The target is a DNA alkylation repair protein from Cyanophyceae, possibly a single domain of it.

Target sequence: MVAECLLEEEDELVQKGCGWMLKAASKSYPDDVFKFVLRYQGQLPRSVVRTAIAKLSDSQRQQVLKHKATSC

Starting nanobody, numbered sequentially rather than by an antibody scheme: EVQLVESGGGLVQAGGSLRLSCAASGRPFFLLEMGWFRQAPGKERTFVARINPIGGSTYYADSVKGRFTISRDNAKNTVYLQMNSLKPEDTAIYYCAASLYDGSGGEYDYWGQGTQVTVSS

Predicted starting complex, target first:
């Protein structure tokens, strides 16, 4: 069962699963995960974003971290 | 590459119900915005419903609000359209569509071949 990436803040287990799922997908689809995180990071817990981008390139990680600081 | 295959179309009497399914493959489904469109004979293809990958937020054309429900099952890589209280004007080819987001929103990059829905009076 694939966990949804959309989480209530209080369900820490589901949040960890969402981050892991994004991280795993980034191995084969790094650009897809990068674009998804840029688009939706304002709706994702910080821990999910950090996990999701862990395997992205340094350039992509920096863009996500920079963009997060300026959106909501 | 995303491949989309619709199913569940058919003939149904007015007032009846039908559930369409769309199986997706080729890209991580849980990242995709999914939508349904329809094209009635002699008319342009029009928006029916869409569902975001985050929040499960759904959006509907006014003509189907309250009657149609879009949903997704990420474990099965499938999006559904539950159609209730069907009317003859719902007769159309129904297309599944997917967007791999690149900043523009509302544009769909991948389309299925369509499934016919016919509502008789």
């Amino acid at each position: 069962m694939v966990a949804e990436c959309l989480l209530e803040e209080e369900d820490e287990l589901v949040q960890k699963g969402c981050g892991w799922m994004l991280k795993a997908a980034s191995k084969s689809y790094p650009d897809d995960v990068f674009k998804f995180v840029l688009r939706y990071q304002g709706q994702l817990p910080r821990s999910v974003v950090r996990t999701a981008i862990a395997k992205l390139s340094d350039s992509q990680r920096q863009q996500v971290l920079k963009h997060k600081a300026t959106s909501c | 590459e995303v491949q989309l295959v619709e199913s569940g179309g058919g003939l149904v009497q007015a007032g009846g119900s039908l559930r369409l399914s769309c199986a997706a493959s080729g890209r991580p489904f849980f990242l995709l915005e999914m939508g349904w469109f329809r094209q009635a004979p002699g008319k342009e293809r029009t928006f029916v419903a869409r569902i975001n990958p985050i929040g499960g937020s759904t959006y509907y054309a006014d003509s189907v609000k309250g009657r149609f429900t879009i949903s997704r099952d990420n474990a099965k890589n499938t999006v559904y359209l539950q159609m209730n209280s069907l009317k003859p004007e719902d007769t159309a080819i129904y297309y599944c569509a997917a967007s791999l987001y690149d900043g523009s929103g509302g544009e769909y990059d991948y389309w299925g071949q369509g499934t016919q829905v016919t509502v008789s009076s």

All structures and binding outcomes here come from computation, not from experiment.

Step 1 applies p.Asn52Leu to the nanobody's CDR2, where Asn52 only grazes target Tyr40. The interface is predicted to become stronger, and the variant becomes the baseline. Leu52 packs against target Glu4 and Leu6, probably because a nonpolar side chain suits this loop's leucine. The pose shifts: binder Tyr59 reaches target Glu4, while binder Ile54 leaves target Tyr40 and Leu44.

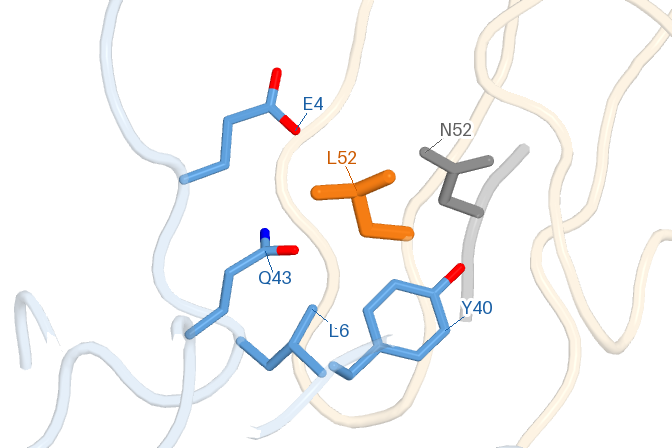
p.Asn52Leu (old side chain gray, new orange) with target Glu4, Leu6, Tyr40 and Gln43 (blue). The close-ups each come from a single predicted structure, whose polar contacts are dashed; some don't hold up in repeat predictions, and the text doesn't count them.

Step 2 tests p.Pro28Asp + p.Phe30Ile + p.Pro53Met. In CDR1, Pro28 rests on target Tyr29 and Phe30 on target Met21, Leu22 and Ala25; in CDR2, Pro53 meets target Phe36 and Tyr40. Predicted binding strength is far lower than for the baseline. No reliable pose emerges, perhaps because two loop-stiffening prolines and an aromatic anchor disappear together.

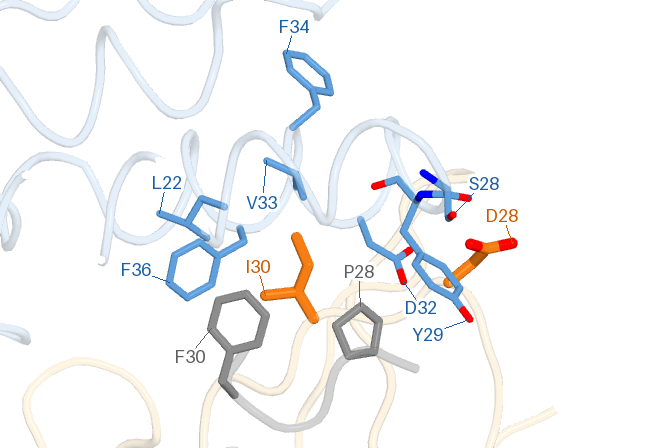
p.Pro28Asp and p.Phe30Ile, overlaid on the baseline pose, with target Leu22, Tyr29 and Asp32.

Step 3, p.Pro28Trp + p.Phe30Lys + p.Glu33Met, changes the same two CDR1 contacts along with Glu33, which brushes target Tyr40. With these applied, modelled binding is greatly reduced, and the placement is uncertain. Lysine would put a charge against a nonpolar helical patch, although its effect is not isolated.

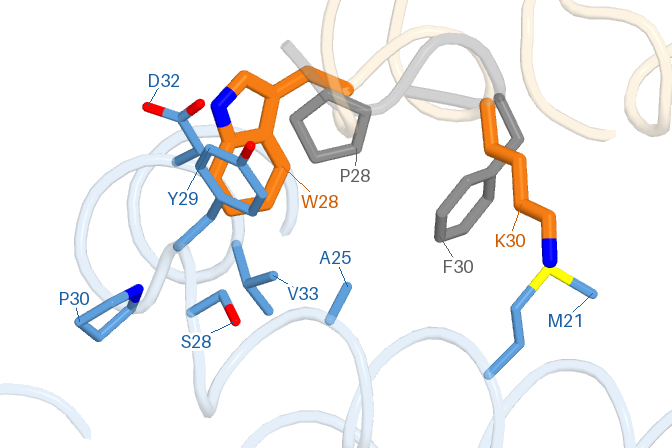
p.Pro28Trp and p.Phe30Lys, overlaid on the baseline pose, with target Met21, Ala25 and Tyr29.

Step 4 is p.Arg50Ser + p.Leu52Gly + p.Tyr101Ala. Arg50 in CDR2 has no steady contact, Leu52 lies on target Glu4 and Leu6, and Tyr101 in CDR3 skims target Asp32, Lys35 and Arg39. The interface is expected to become much weaker. The complex cannot be modelled confidently; stripping the leucine packing is one plausible cause.

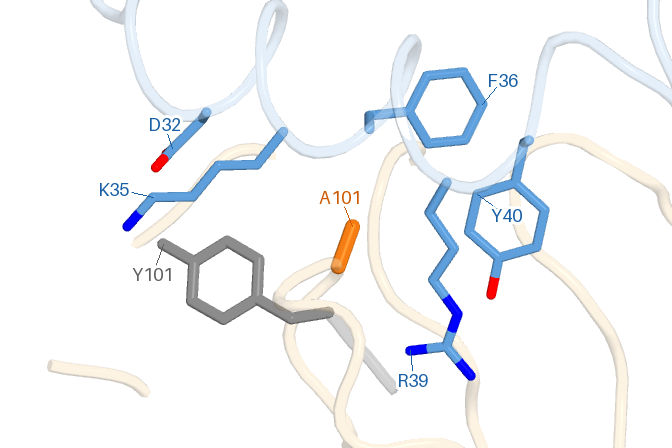
p.Tyr101Ala with target Asp32, Lys35 and Arg39.

Step 5, p.Phe30Trp + p.Leu100Met + p.Tyr101Ser, alters Phe30 on the target's Met21 patch, the lightly engaged Tyr101, and Leu100, which has no lasting contact. Computed binding strength falls far below the baseline's. No dependable pose is found, though tryptophan may be too bulky for the patch.

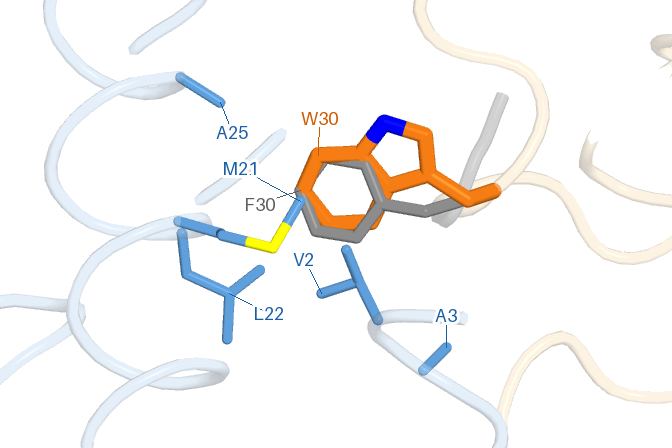
p.Phe30Trp with target Met21, Leu22 and Ala25.

Step 6 introduces p.Glu33Leu + p.Ser57Pro. Glu33 brushes target Tyr40, and Ser57 in CDR2 grazes target Cys5 and Glu8. Predicted binding is enhanced, and both substitutions enter the baseline. Leu33 remains marginal, while Pro57 packs on target Glu4, Cys5 and Leu6; binder Tyr59 loses its packing on target Glu4. Proline may add nonpolar surface and steady the loop, but the gain belongs to the pair.

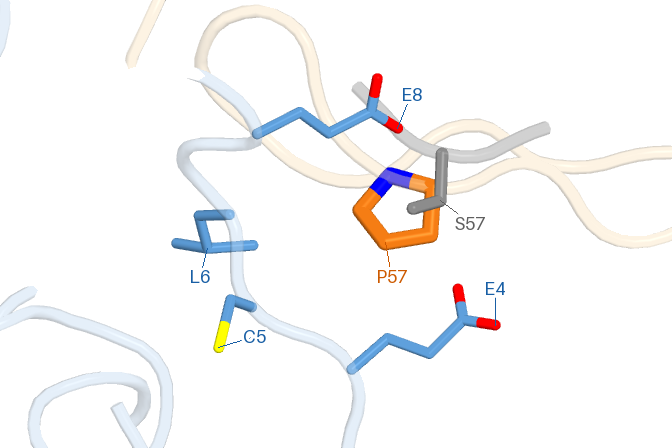
p.Ser57Pro with target Glu4, Cys5, Leu6 and Glu8.

Step 7 makes p.Ile54Val + p.Gly56Met in CDR2, where Ile54 contacts target Phe36 and Gly56 just reaches target Leu6. The modelled interface becomes much weaker, with no trustworthy pose. Valine offers less reach, and methionine may crowd a turn that needs glycine.

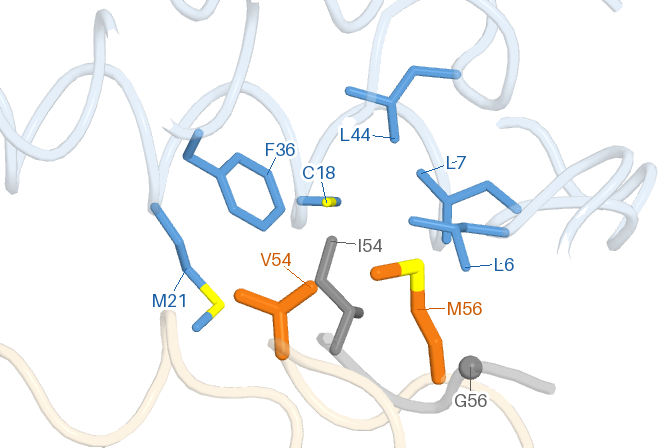
p.Ile54Val and p.Gly56Met with target Leu6, Cys18 and Phe36.

Step 8 tests p.Arg27Asn + p.Pro57Leu + p.Asp102Tyr. Arg27 in CDR1 packs on target Tyr29 and forms a salt bridge with target Asp32, Pro57 covers target Glu4 through Leu6, and Asp102 in CDR3 grazes target Arg39. Expected binding strength is far below the baseline's. The pose is unresolved, but asparagine cannot supply the salt bridge and leucine lacks proline's rigidity, so either could contribute.

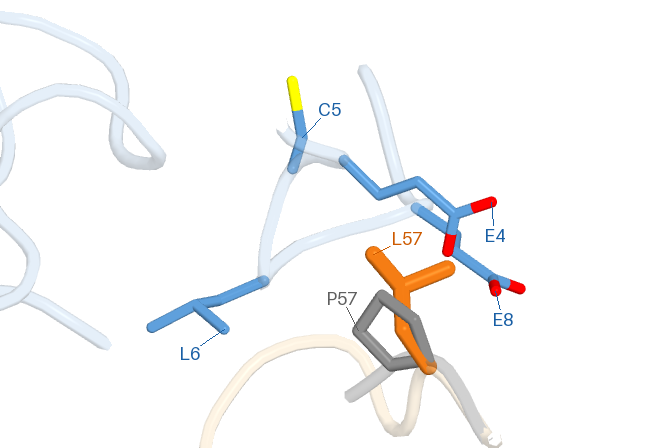
p.Pro57Leu, overlaid on the baseline pose, with target Glu4, Cys5 and Leu6.

Step 9 is p.Leu31Phe + p.Pro53Gly. Leu31 in CDR1 sits on target Asp32 and Phe36, and Pro53 now touches target Leu6, Phe36 and Tyr40. Computed binding is sharply reduced, and no convincing complex forms. Added bulk on one side of target Phe36 and lost packing on another may both be disruptive.

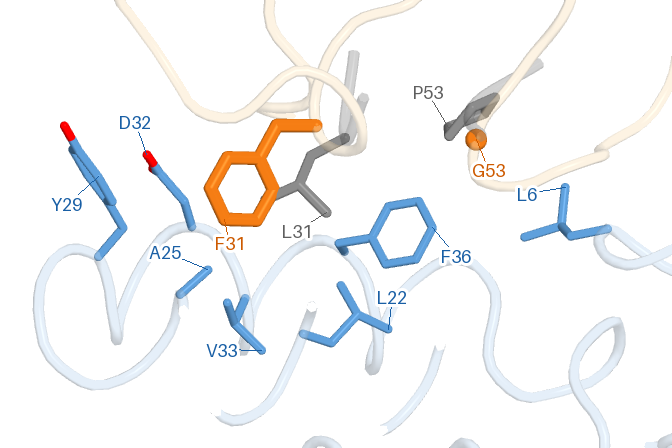
p.Leu31Phe and p.Pro53Gly with target Leu6, Asp32 and Phe36.

Step 10, p.Arg27His + p.Pro28Asp + p.Asp102Gln, replaces the partner of target Asp32, the proline on target Tyr29 and the aspartate near target Arg39. The interface is predicted to weaken greatly. His27 and Asp28 still meet target Tyr29, and Gln102 remains peripheral. However, the salt bridge is gone, Asp28 lies near the like-charged target Asp32, and binder Leu31 loses that residue. Exchanging attraction for repulsion probably accounts for much of the loss.

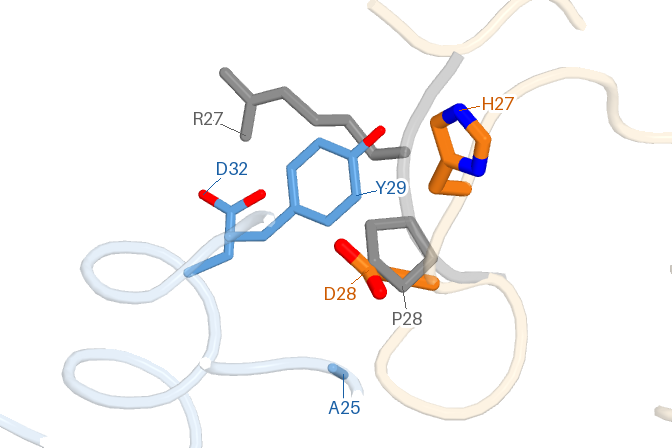
p.Arg27His and p.Pro28Asp with target Ala25, Tyr29 and Asp32.

Step 11, p.Pro53Met + p.Pro57Ser, replaces both CDR2 prolines, which together span target Glu4 through Leu6, Phe36 and Tyr40. Modelled binding strength is much lower than for the baseline, and the pose is unreliable. Ser57 was tolerated in earlier baselines, which casts more suspicion on Met53.

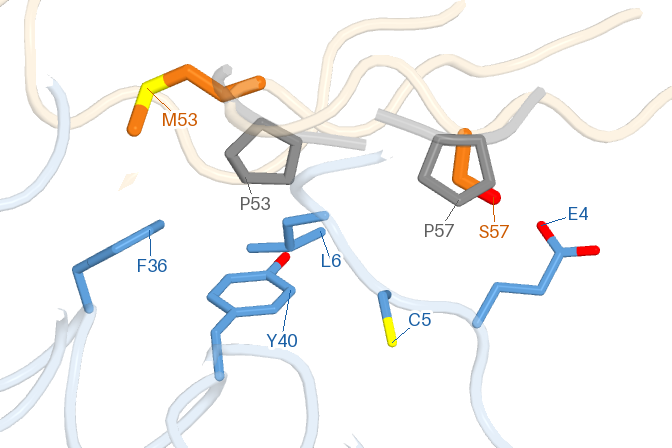
p.Pro53Met and p.Pro57Ser, overlaid on the baseline pose, with target Glu4, Leu6, Phe36 and Tyr40.

Step 12 applies p.Gly55Ala + p.Ser99Arg + p.Asp102Leu. Gly55 in CDR2 brushes target Leu6, Ser99 in CDR3 has no steady partner, and Asp102 skims target Arg39. Predicted binding is greatly reduced, without a credible pose. Such sparse contacts do not explain the result.

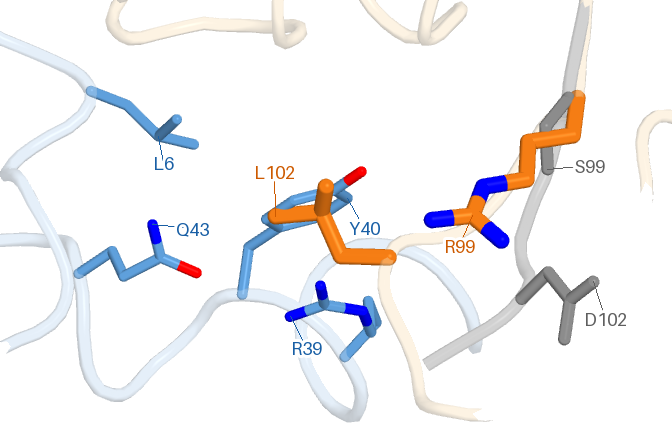
p.Ser99Arg and p.Asp102Leu, overlaid on the baseline pose, with target Arg39, Tyr40 and Gln43.

Step 13 is p.Arg27Ala + p.Gly103Gln. Arg27 engages target Tyr29 and Asp32, whereas Gly103 in CDR3 makes no consistent contact. The computed interface becomes weaker. Ala27 hardly reaches either former partner, and new packing of Gln103 on target Arg39 apparently fails to offset the missing salt bridge.

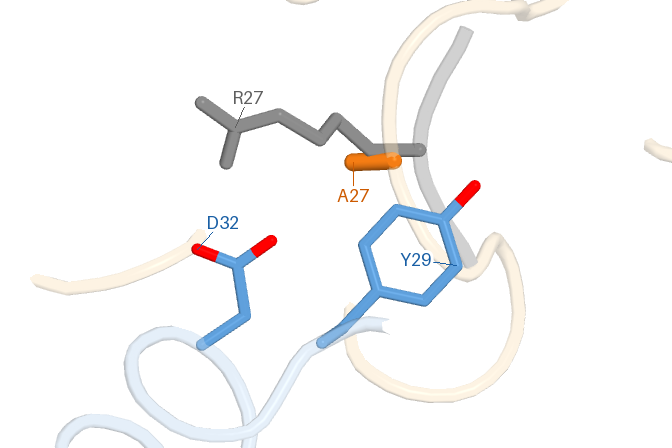
p.Arg27Ala with target Tyr29 and Asp32.

Step 14 tests p.Leu33Phe alone, at a position that grazes target Tyr40. Expected binding strength is lower than for the baseline. Phe33 does pack on target Tyr40, but binder Pro53 loses that residue and binder Pro57 loses target Leu6. The larger ring seems to gain its contact by displacing CDR2.

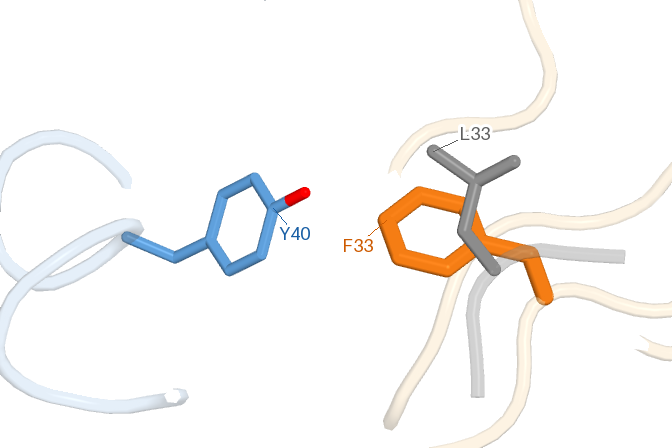
p.Leu33Phe with target Tyr40.

Step 15 combines p.Pro53Met + p.Tyr101Phe. Pro53 lies against target Leu6, Phe36 and Tyr40, and Tyr101 now packs on target Lys35 and Arg39. Modelled binding is much reduced, and the placement is again uncertain. Met53 has accompanied a large loss each time, suggesting that the site prefers compact, rigid proline.

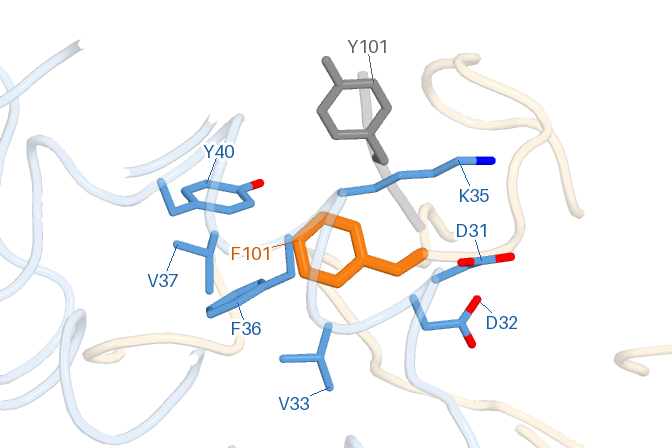
p.Tyr101Phe, overlaid on the baseline pose, with target Asp32, Lys35 and Phe36.

Step 16, p.Phe30Trp + p.Tyr101Leu, changes the rings on the target's Met21 patch and on its Lys35 and Arg39. The predicted interface becomes far weaker. Trp30 keeps target Met21 and Leu22 but loses Ala25, Leu101 only skims target Arg39 and Tyr40, and binder Leu31 leaves target Asp32. Both replacements appear to fit less closely.

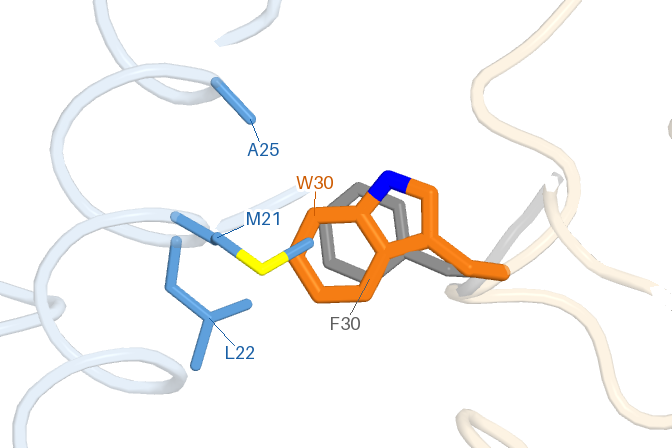
p.Phe30Trp with target Met21, Leu22 and Ala25.

Step 17 introduces p.Tyr59Leu + p.Tyr101Phe + p.Gly103Leu. Tyr59 in CDR2 brushes target Glu4, Tyr101 rests on target Lys35 and Arg39, and Gly103 has no steady contact. Computed binding strength is higher than for the baseline, and all three substitutions are kept. Phe101 packs on target Asp32, Lys35 and Phe36, neither leucine makes lasting contact, and binder Arg50 gains a salt bridge with target Glu4. Losing the hydroxyl may let the ring settle against the helix, which would point to Met53 as the problem in step 15. No substitution here is isolated.

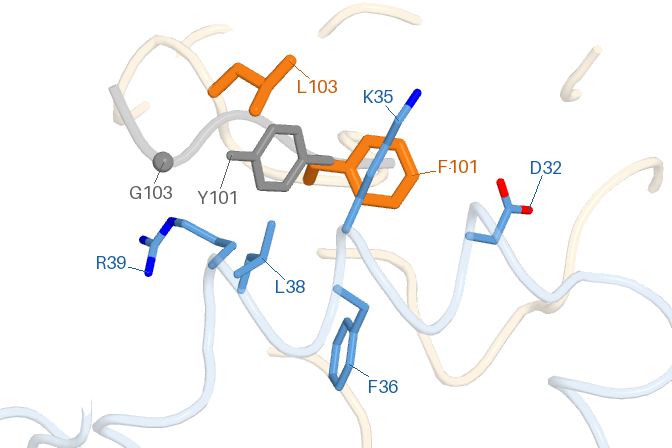
p.Tyr101Phe and p.Gly103Leu with target Asp32, Lys35, Phe36 and Arg39.

This variant is the best overall, carrying p.Glu33Leu + p.Asn52Leu + p.Ser57Pro + p.Tyr59Leu + p.Tyr101Phe + p.Gly103Leu. It has a confidently modelled interface and is predicted to bind far better than the starting nanobody.

Final sequence: EVQLVESGGGLVQAGGSLRLSCAASGRPFFLLLMGWFRQAPGKERTFVARILPIGGPTLYADSVKGRFTISRDNAKNTVYLQMNSLKPEDTAIYYCAASLFDLSGGEYDYWGQGTQVTVSS

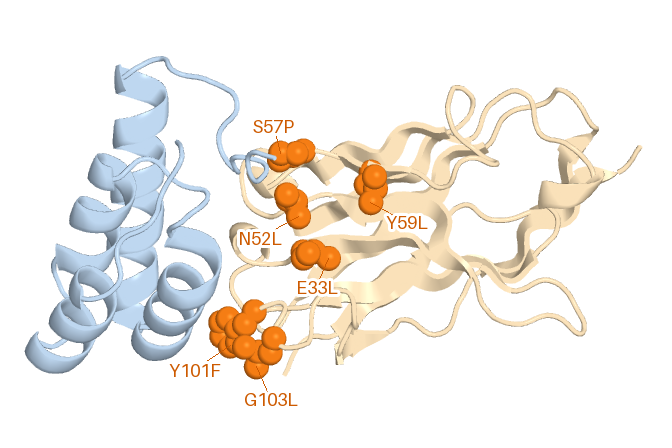
The final complex, with the target pale blue, the binder pale orange and side chains that differ from the start as orange spheres.

The predictions favor a closely fitted nonpolar core around target Phe36, supplied by binder Leu31, Pro53, Ile54 and Phe101. Beside it, binder Phe30 covers target Met21, Leu22 and Ala25, and binder Pro28 meets target Tyr29. Binder Leu52 and Pro57 suit the target loop bearing Glu4 and Leu6. Complementary charges complete the final model, pairing binder Arg27, Arg50 and Asp102 with target Asp32, Glu4 and Arg39, respectively.

The predictions disfavor removing binder Arg27, placing an acid near target Asp32, replacing the interface prolines or CDR2 glycines, and adding bulk at binder positions 30, 31 or 33. Only the penalty for Phe33 is isolated; the other cautions are inferred from combined substitutions.